# A minibinder against UDP-glucose 4-epimerase

The binder covers a surface of UDP-glucose 4-epimerase made of an aromatic helix, a strand with the segment that follows it, and a loop rich in glycine and cysteine. All structures and effects described here are computed predictions, and none comes from a binding experiment.

Target sequence: MSTELTARVLVTPAAEATIDLLRDEHGPLMFHQSGGCCDGSSPMCFAKGEFRVGSNDVWLGRIYGCDFFMSASQFAYWKHTQLTVDVVKGRGASFSLEIPLGVRFLIRSRLFTKEEEENMAPVYDGEEYPQATEA

Starting binder, 67 residues: PLYRAKYFLNKHLYFMFTAYPDGTYTVDLVDVRTGRVIGQVVELENEAELKRFYRLYGVDESKLEYQ

Computed backbone of the complex, before any changes:
Amino acid sequence: MSTELTARVLVTPAAEATIDLLRDEHGPLMFHQSGGCCDGSSPMCFAKGEFRVGSNDVWLGRIYGCDFFMSASQFAYWKHTQLTVDVVKGRGASFSLEIPLGVRFLIRSRLFTKEEEENMAPVYDGEEYPQATEA
Amino acid sequence: PLYRAKYFLNKHLYFMFTAYPDGTYTVDLVDVRTGRVIGQVVELENEAELKRFYRLYGVDESKLEYQ
């Protein structure tokens, strides 16, 4: 019996390459997707610790060494979808670290299959989530 | 698109379902007051996935408002 859970968040090779560039310049990174306002549709990339995660956030996983958070209110609408962080050419209108590179991060989403929903990774409180053992 | 339908979640938000000629669908989360798309929740490959979305999110098909 496999003990591997289905991840809630994935990342594309293009996004990994962008993460490498940003990590070289800014150090460890994190992602946060908020809801409700102008920024609710795209994840933002920060240097780790520059976005204060609060009690209204959830942790959905770690992609390419970067913790991925979402506001709990937004998660209500994405909870049945597997998210993939990708990157495309373009500019966003935010403080996200990738913008000076002429690209923007985005999520692509699909429904979990019925089988996957039976084995999804748990959602954790944004203030209390599994830590990486090594960087 | 072939059609669009709204499903009101509360006084602030609705899902917008868009059906395309190739048999795919998109679901957007939309702000009632402004009509602004907050984000695309998901792309669905076929009608079976659309019906599954309805079940997962508790969408009552009789309350869909076709445009």
């Amino acid at each position: 019996m496999s003990t591997e859970l289905t991840a809630r968040v994935l990342v594309t090779p293009a996004a990994e390459a962008t993460i490498d560039l940003l990590r070289d310049e800014h150090g460890p990174l994190m992602f946060h997707q908020s809801g409700g306002c102008c920024d609710g549709s795209s994840p933002m990339c920060f240097a780790k610790g520059e976005f204060r995660v609060g009690s209204n956030d959830v942790w959905l996983g770690r992609i390419y060494g970067c913790d991925f958070f979402m506001s709990a209110s937004q998660f209500a609408y994405w909870k049945h979808t597997q998210l993939t962080v990708d990157v495309v050419k373009g500019r966003g209108a935010s403080f996200s670290l990738e913008i000076p590179l002429g690209v923007r991060f985005l999520i692509r989403s699909r429904l979990f299959t019925k089988e996957e929903e039976e084995n999804m990774a748990p959602v954790y409180d944004g203030e209390e989530y599994p830590q990486a053992t090594e960087a | 698109p072939l059609y669009r339908a709204k499903y009101f979640l509360n006084k602030h938000l609705y899902f917008m379902f868009t059906a395309y000629p190739d048999g795919t669908y998109t679901v957007d989360l939309v702000d009632v007051r402004t009509g602004r798309v907050i984000g695309q929740v998901v792309e669905l490959e076929n009608e079976a996935e659309l019906k599954r979305f309805y079940r997962l999110y508790g969408v009552d098909e009789s309350k869909l408002e076709y445009q």

Each design is built on the best one so far, called the baseline, and compared with it.

## The binder's sheet and helix

The first design pairs Leu9Glu with Glu49Arg. Leu9, on the binder's first strand, rests against target Tyr77, while Glu49 in the helix only grazes target Leu111. The pair is predicted to impair binding and is dropped. Both new residues keep those contacts, but binder Arg52 loses its hydrogen bond to the backbone of target Thr113. A carboxylate may suit the aromatic ring poorly, though either substitution could be responsible.

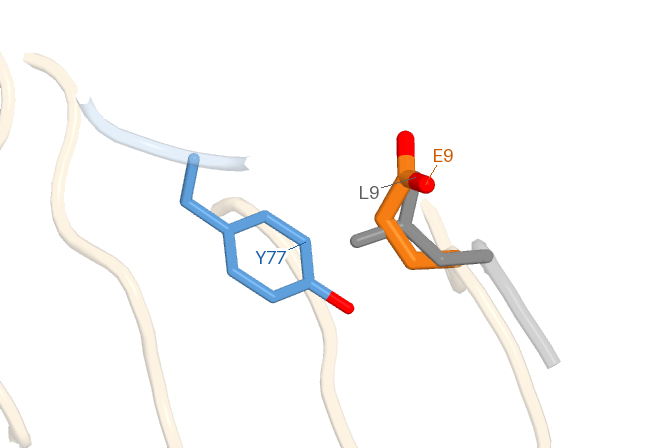
Leu9Glu beside target Tyr77, with the old side chain in gray, the new one in orange and the target in blue. These views use one predicted model apiece and draw its polar contacts as dashes; the text follows the consensus of the predictions, so the two can differ.

Next come Leu13Met and Phe53Tyr. Leu13, on the second strand, touches target Tyr77, and helical Phe53 lies against target Leu111. Predicted binding is strongly impaired, so the baseline stands. Met13 has no stable partner, whereas Tyr53 stays on Leu111. Elsewhere, binder Leu29 leaves target Trp78, and binder Ile38 and Tyr57 gain contacts. Weaker packing on the aromatic helix may outweigh those gains.

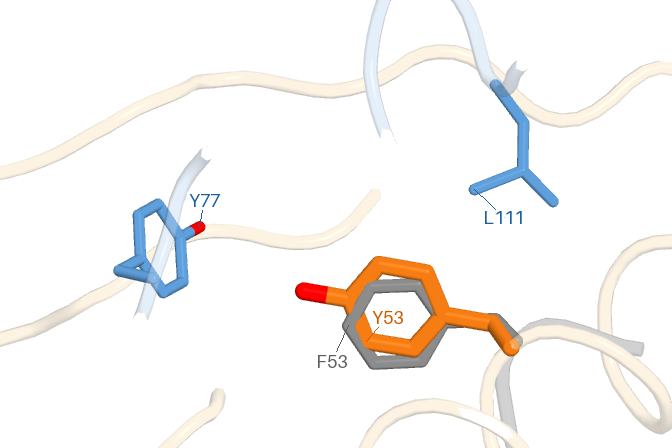
Phe53Tyr with target Tyr77 and Leu111.

## The binder's loop and third strand

Ile38Met is combined with Arg55Glu. Ile38, in the binder's loop, shares a backbone hydrogen bond with target Ser41, and helical Arg55 has no lasting target contact. This design is predicted to improve binding and becomes the baseline. Met38 settles against target Cys37, and binder Gln40 takes over the bond to Ser41. Glu55 remains free, which suggests a better-seated loop as the cause, although the substitutions are not tested separately.

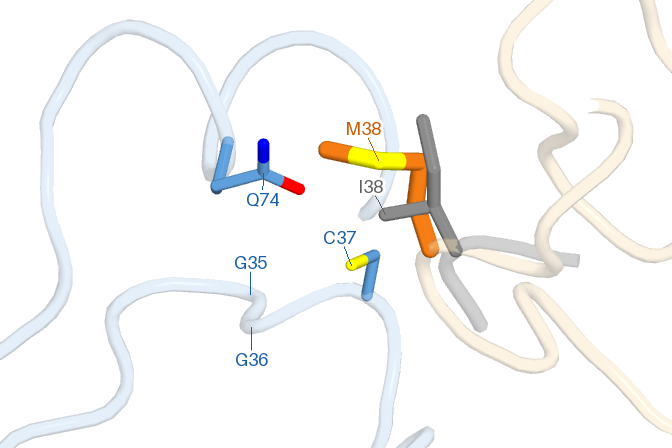
Ile38Met with target Gly35, Gly36, Cys37 and Gln74.

Leu29Ile alters a third-strand residue that touches both Tyr77 and Trp78 of the target. The substitution is predicted to impair binding and is not kept. Ile29 reaches only Tyr77, so moving the branch closer to the backbone seems to spoil the fit against both rings.

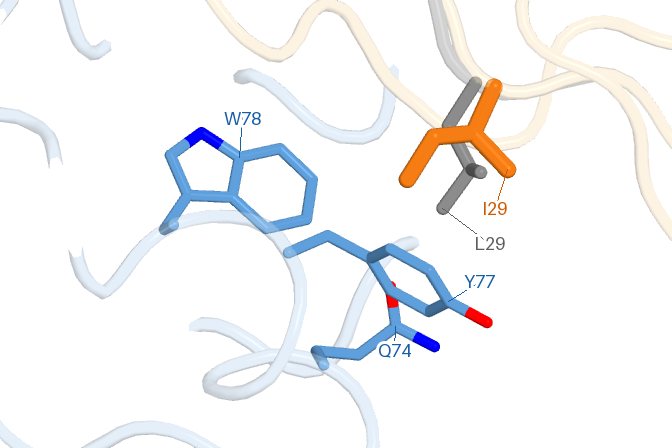
Leu29Ile with target Gln74, Tyr77 and Trp78.

In the loop, Met38Tyr accompanies Gln40Phe. Met38 lies on target Cys37, and Gln40 makes backbone hydrogen bonds with target Ser41 and Trp78. Together they impair predicted binding, leaving the baseline as it is. Tyr38 meets target Gly36 and Gln74, while Phe40 covers target Tyr77, Trp78 and Thr81. The hydrogen bonds disappear, binder Leu29 loses Trp78, and binder Val42 loses target Leu111. In this background, the new packing may not repay those losses.

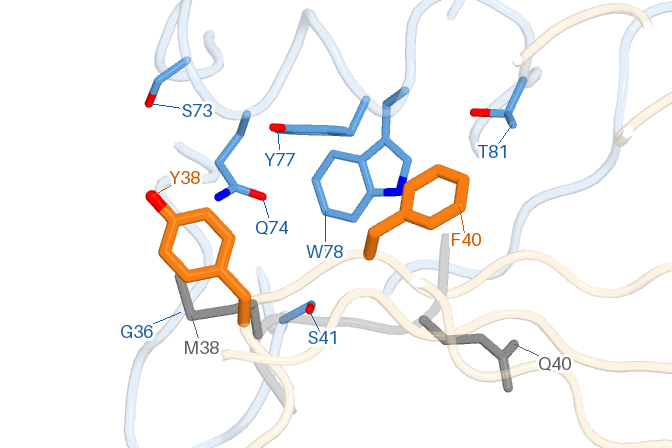
Met38Tyr and Gln40Phe with target Gly36, Ser41, Gln74, Tyr77, Trp78 and Thr81.

Leu29Ala and Arg52Glu change two separate patches. Leu29 spans target Tyr77 and Trp78. Arg52, in the binder's helix, bonds to the backbone of target Phe112, lies along Thr113 and Lys114, and forms a salt bridge with Glu117. The design is predicted to impair binding severely and is discarded. The binder cannot be placed reliably, so no new contacts can be read. Lost aromatic packing and repulsion between Glu52 and Glu117 are both plausible causes.

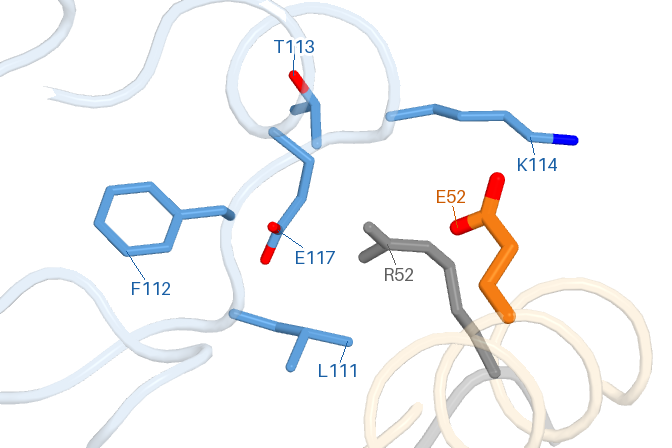
Arg52Glu with target Leu111, Phe112, Thr113, Lys114 and Glu117.

Leu29Pro is then paired with Gly39Pro. Leu29 contacts the same two rings, while Gly39 in the binder's loop brushes target Gly40, Ser41 and Trp78. Modelled binding is greatly impaired, and neither proline is retained. Pro29 holds only Trp78, and Pro39 presses on target Ser41 and Ser42. Binder Gln40 trades its backbone bonds for other contacts with Trp78, and binder Val42 loses target Arg110. Proline lacks an amide hydrogen and restricts the backbone, so it may distort the strand, the loop or both.

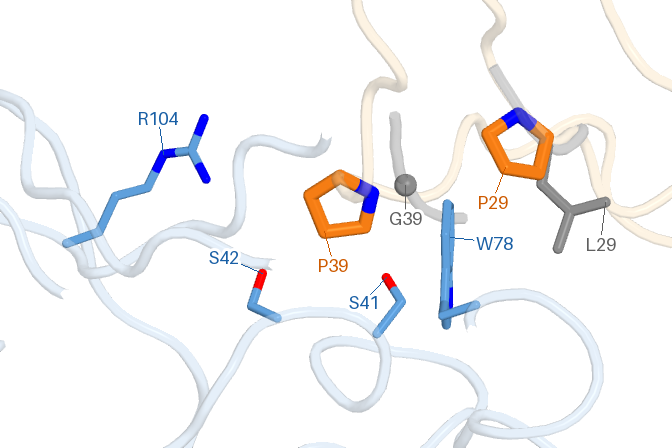
Gly39Pro and Leu29Pro with target Ser41, Ser42, Trp78 and Arg104, the old binder overlaid on the new pose.

Val37Leu and Gln40Met both fall in the binder's loop. Val37 skims target Cys37 and Gly40, and Gln40 has its backbone bonds with target Ser41 and Trp78. Predicted binding is essentially unchanged, and the baseline stays. Leu37 remains peripheral, while Met40 keeps the bond to Trp78 alone. The glutamine side chain therefore seems dispensable.

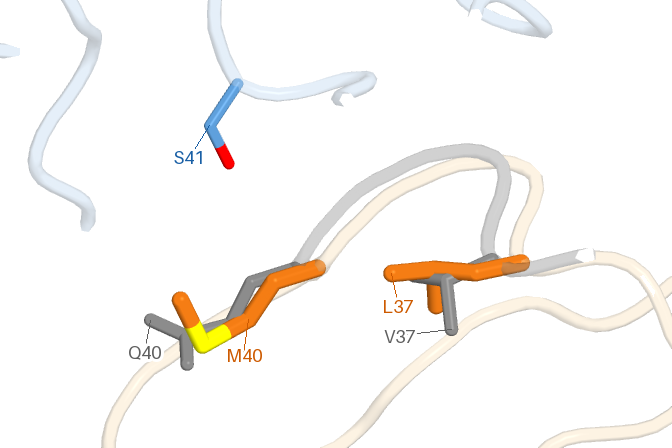
Gln40Met and Val37Leu with target Ser41.

Leu29Met puts an unbranched chain where leucine meets target Tyr77 and Trp78. It is predicted to impair binding, so leucine remains. Met29 touches only Tyr77, and binder Gln40 loses its backbone bond with Trp78. As with isoleucine, hydrophobicity appears insufficient when Trp78 is left less well covered.

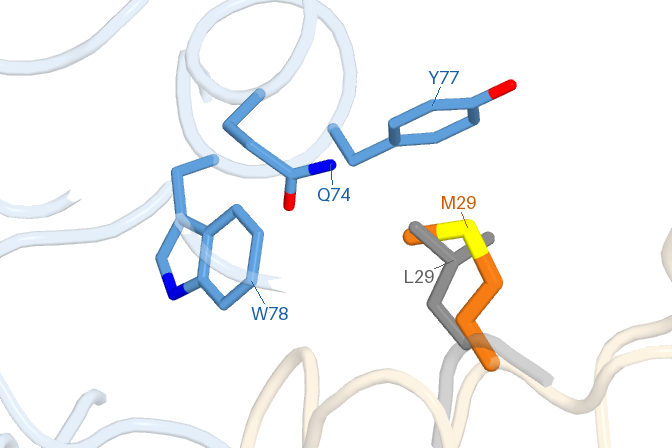
Leu29Met with target Gln74, Tyr77 and Trp78.

Another design joins His12Glu to Gln40Phe. His12 sits in a separate binder loop without a steady target partner, and Gln40 makes backbone bonds with target Ser41 and Trp78. The combination improves predicted binding, and both substitutions are carried forward. Phe40 lies against target Tyr77 and Trp78, while binder Leu13 releases Tyr77 and binder Leu29 releases Trp78. The phenyl ring may take over their packing. Glu12 makes no steady contact, but an indirect contribution remains possible.

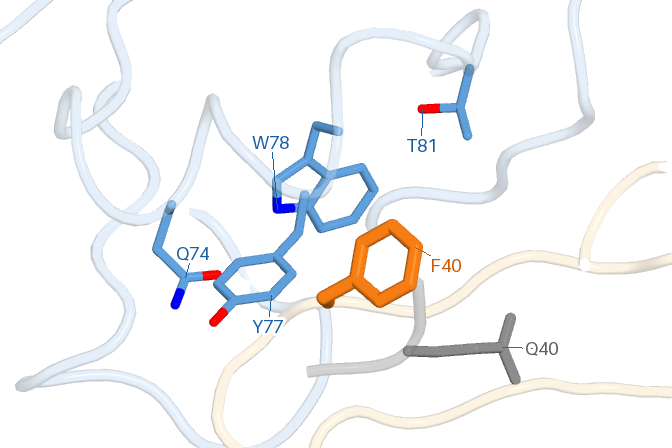
Gln40Phe with target Gln74, Tyr77, Trp78 and Thr81, the old binder overlaid on the new pose.

Val37Ile and Phe40Leu follow. Binder Val37 now rests on target Gly40, and Phe40 on target Tyr77 and Trp78. Binding is predicted to stay about level, so the baseline holds. Ile37 scarcely reaches Gly40, and Leu40 makes backbone bonds with target Ser41 and Trp78. Binder Leu13 and Leu29 regain their aromatic partners, suggesting two comparable ways to cover this patch.

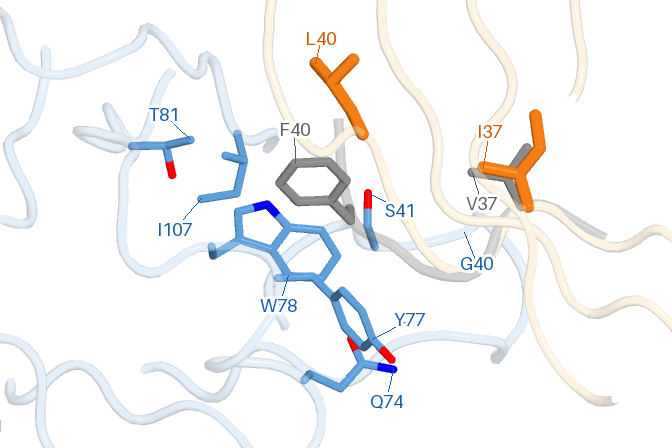
Phe40Leu and Val37Ile with target Gly40, Ser41, Tyr77, Trp78 and Thr81.

Phe40Leu is also tried with Gly39Pro. In the baseline, Phe40 covers the two target rings, and binder Gly39 shares a backbone hydrogen bond with target Gly40. This pair is predicted to impair binding sharply and is set aside. Pro39 touches target Gly40 and Ser41 but lacks that bond, while Leu40 contacts target Trp78 and makes a backbone bond with Ser109. Since Leu40 is tolerated in the preceding design, proline is the likelier cause.

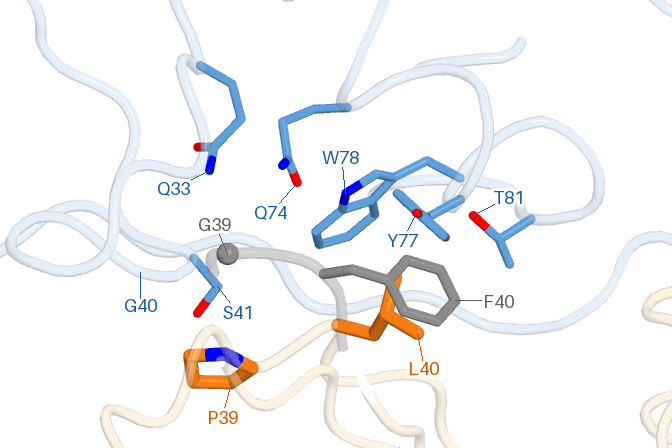
Phe40Leu and Gly39Pro with target Gln33, Gly40, Ser41, Tyr77 and Trp78.

## Around the target's helix and strand

Val42Ile adds a methyl group to a residue on the binder's fourth strand that sits against target Thr81 and Arg110. The predicted effect is strongly impaired binding, and valine is kept. Ile42 retains only Thr81, perhaps because the site cannot seat a larger side chain.

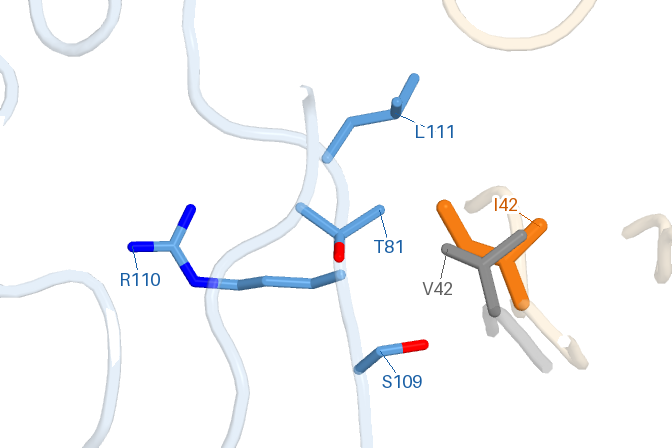
Val42Ile with target Thr81, Ser109, Arg110 and Leu111.

Met38Tyr is now made alone, at a loop residue that has a backbone hydrogen bond with target Gln74. It is predicted to improve binding and enters the baseline. Tyr38 keeps the bond and lies on target Gly35, while binder Phe40 extends to target Thr81. A flat ring probably suits the exposed backbone at glycine. This design differs from the earlier, unfavorable Tyr38 and Phe40 design only by His12Glu, so Glu12 appears to matter in a way its contacts do not explain.

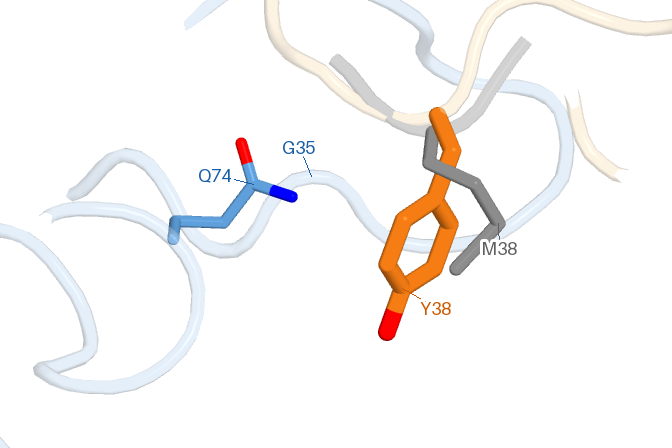
Met38Tyr with target Gly35 and Gln74.

Tyr57His changes a residue in the binder's helix that nestles against target Tyr77 and His80 and hydrogen-bonds to the Tyr77 backbone. Computed binding is heavily impaired, so tyrosine stays. His57 keeps the packing but loses the bond, probably because it cannot reach as far as the tyrosine hydroxyl. Binder Val37, Tyr38 and Phe40 also lose contacts.

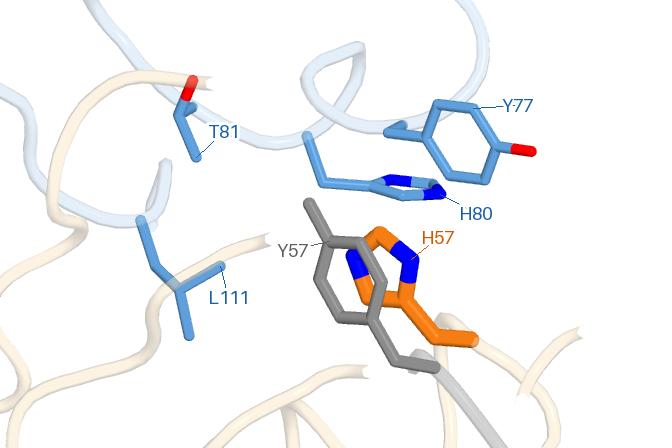
Tyr57His with target Tyr77, His80, Thr81 and Leu111.

Leu9Lys is combined with Val42Ala. Leu9 now only grazes target Tyr77, whereas Val42 sits against target Thr81 and Arg110. The pair is predicted to impair binding greatly and is not adopted. Lys9 stays marginal, Ala42 hardly reaches target Thr81 and Ser109, and several contacts of the binder's loop disappear. Alanine may underfill the site, though the added charge could also contribute.

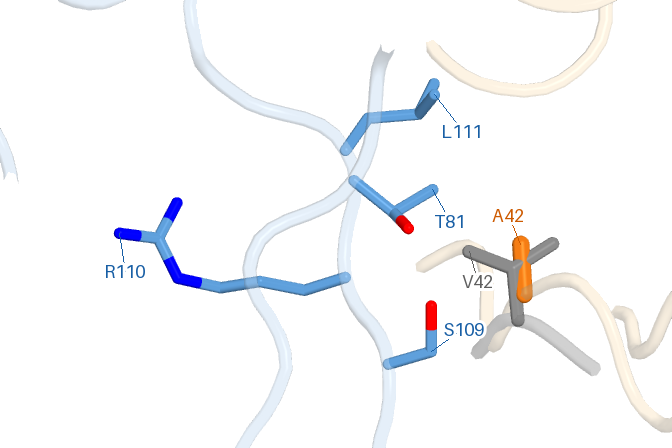
Val42Ala with target Thr81, Ser109, Arg110 and Leu111.

## The whole interface

The best design carries His12Glu, Ile38Tyr, Gln40Phe and Arg55Glu. It is predicted to improve binding greatly over the start, and its interface is modelled with confidence.

Best design: PLYRAKYFLNKELYFMFTAYPDGTYTVDLVDVRTGRVYGFVVELENEAELKRFYELYGVDESKLEYQ

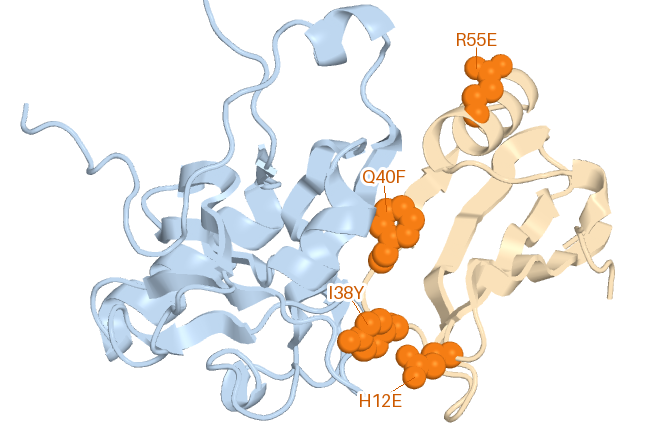
The whole complex, with the target in pale blue, the binder in pale orange and the side chains that differ from the start as orange spheres.

The predictions favor a binder that covers target Tyr77 and Trp78 with well-fitted nonpolar side chains: leucine at 29 and phenylalanine, or possibly leucine, at 40. They favor tyrosine at 57 to reach the target backbone, valine at 42 against target Thr81 and Arg110, and tyrosine at 38 on the glycine-rich loop when binder Glu12 is present.

Along the target's strand and beyond, the favored model places binder Leu44, Phe53 and Leu56 around target Leu111. Binder Val41 and Glu43 make backbone bonds with target Ser109, and salt bridges join binder Glu43 to target Arg108 and binder Arg52 to target Glu117. None of these binder positions is tested alone.

The predictions argue against resizing Val42, reshaping Leu29 or shortening Tyr57. On the weaker evidence of paired substitutions, they also disfavor proline at binder position 39, a charge at 9 and charge reversal at 52.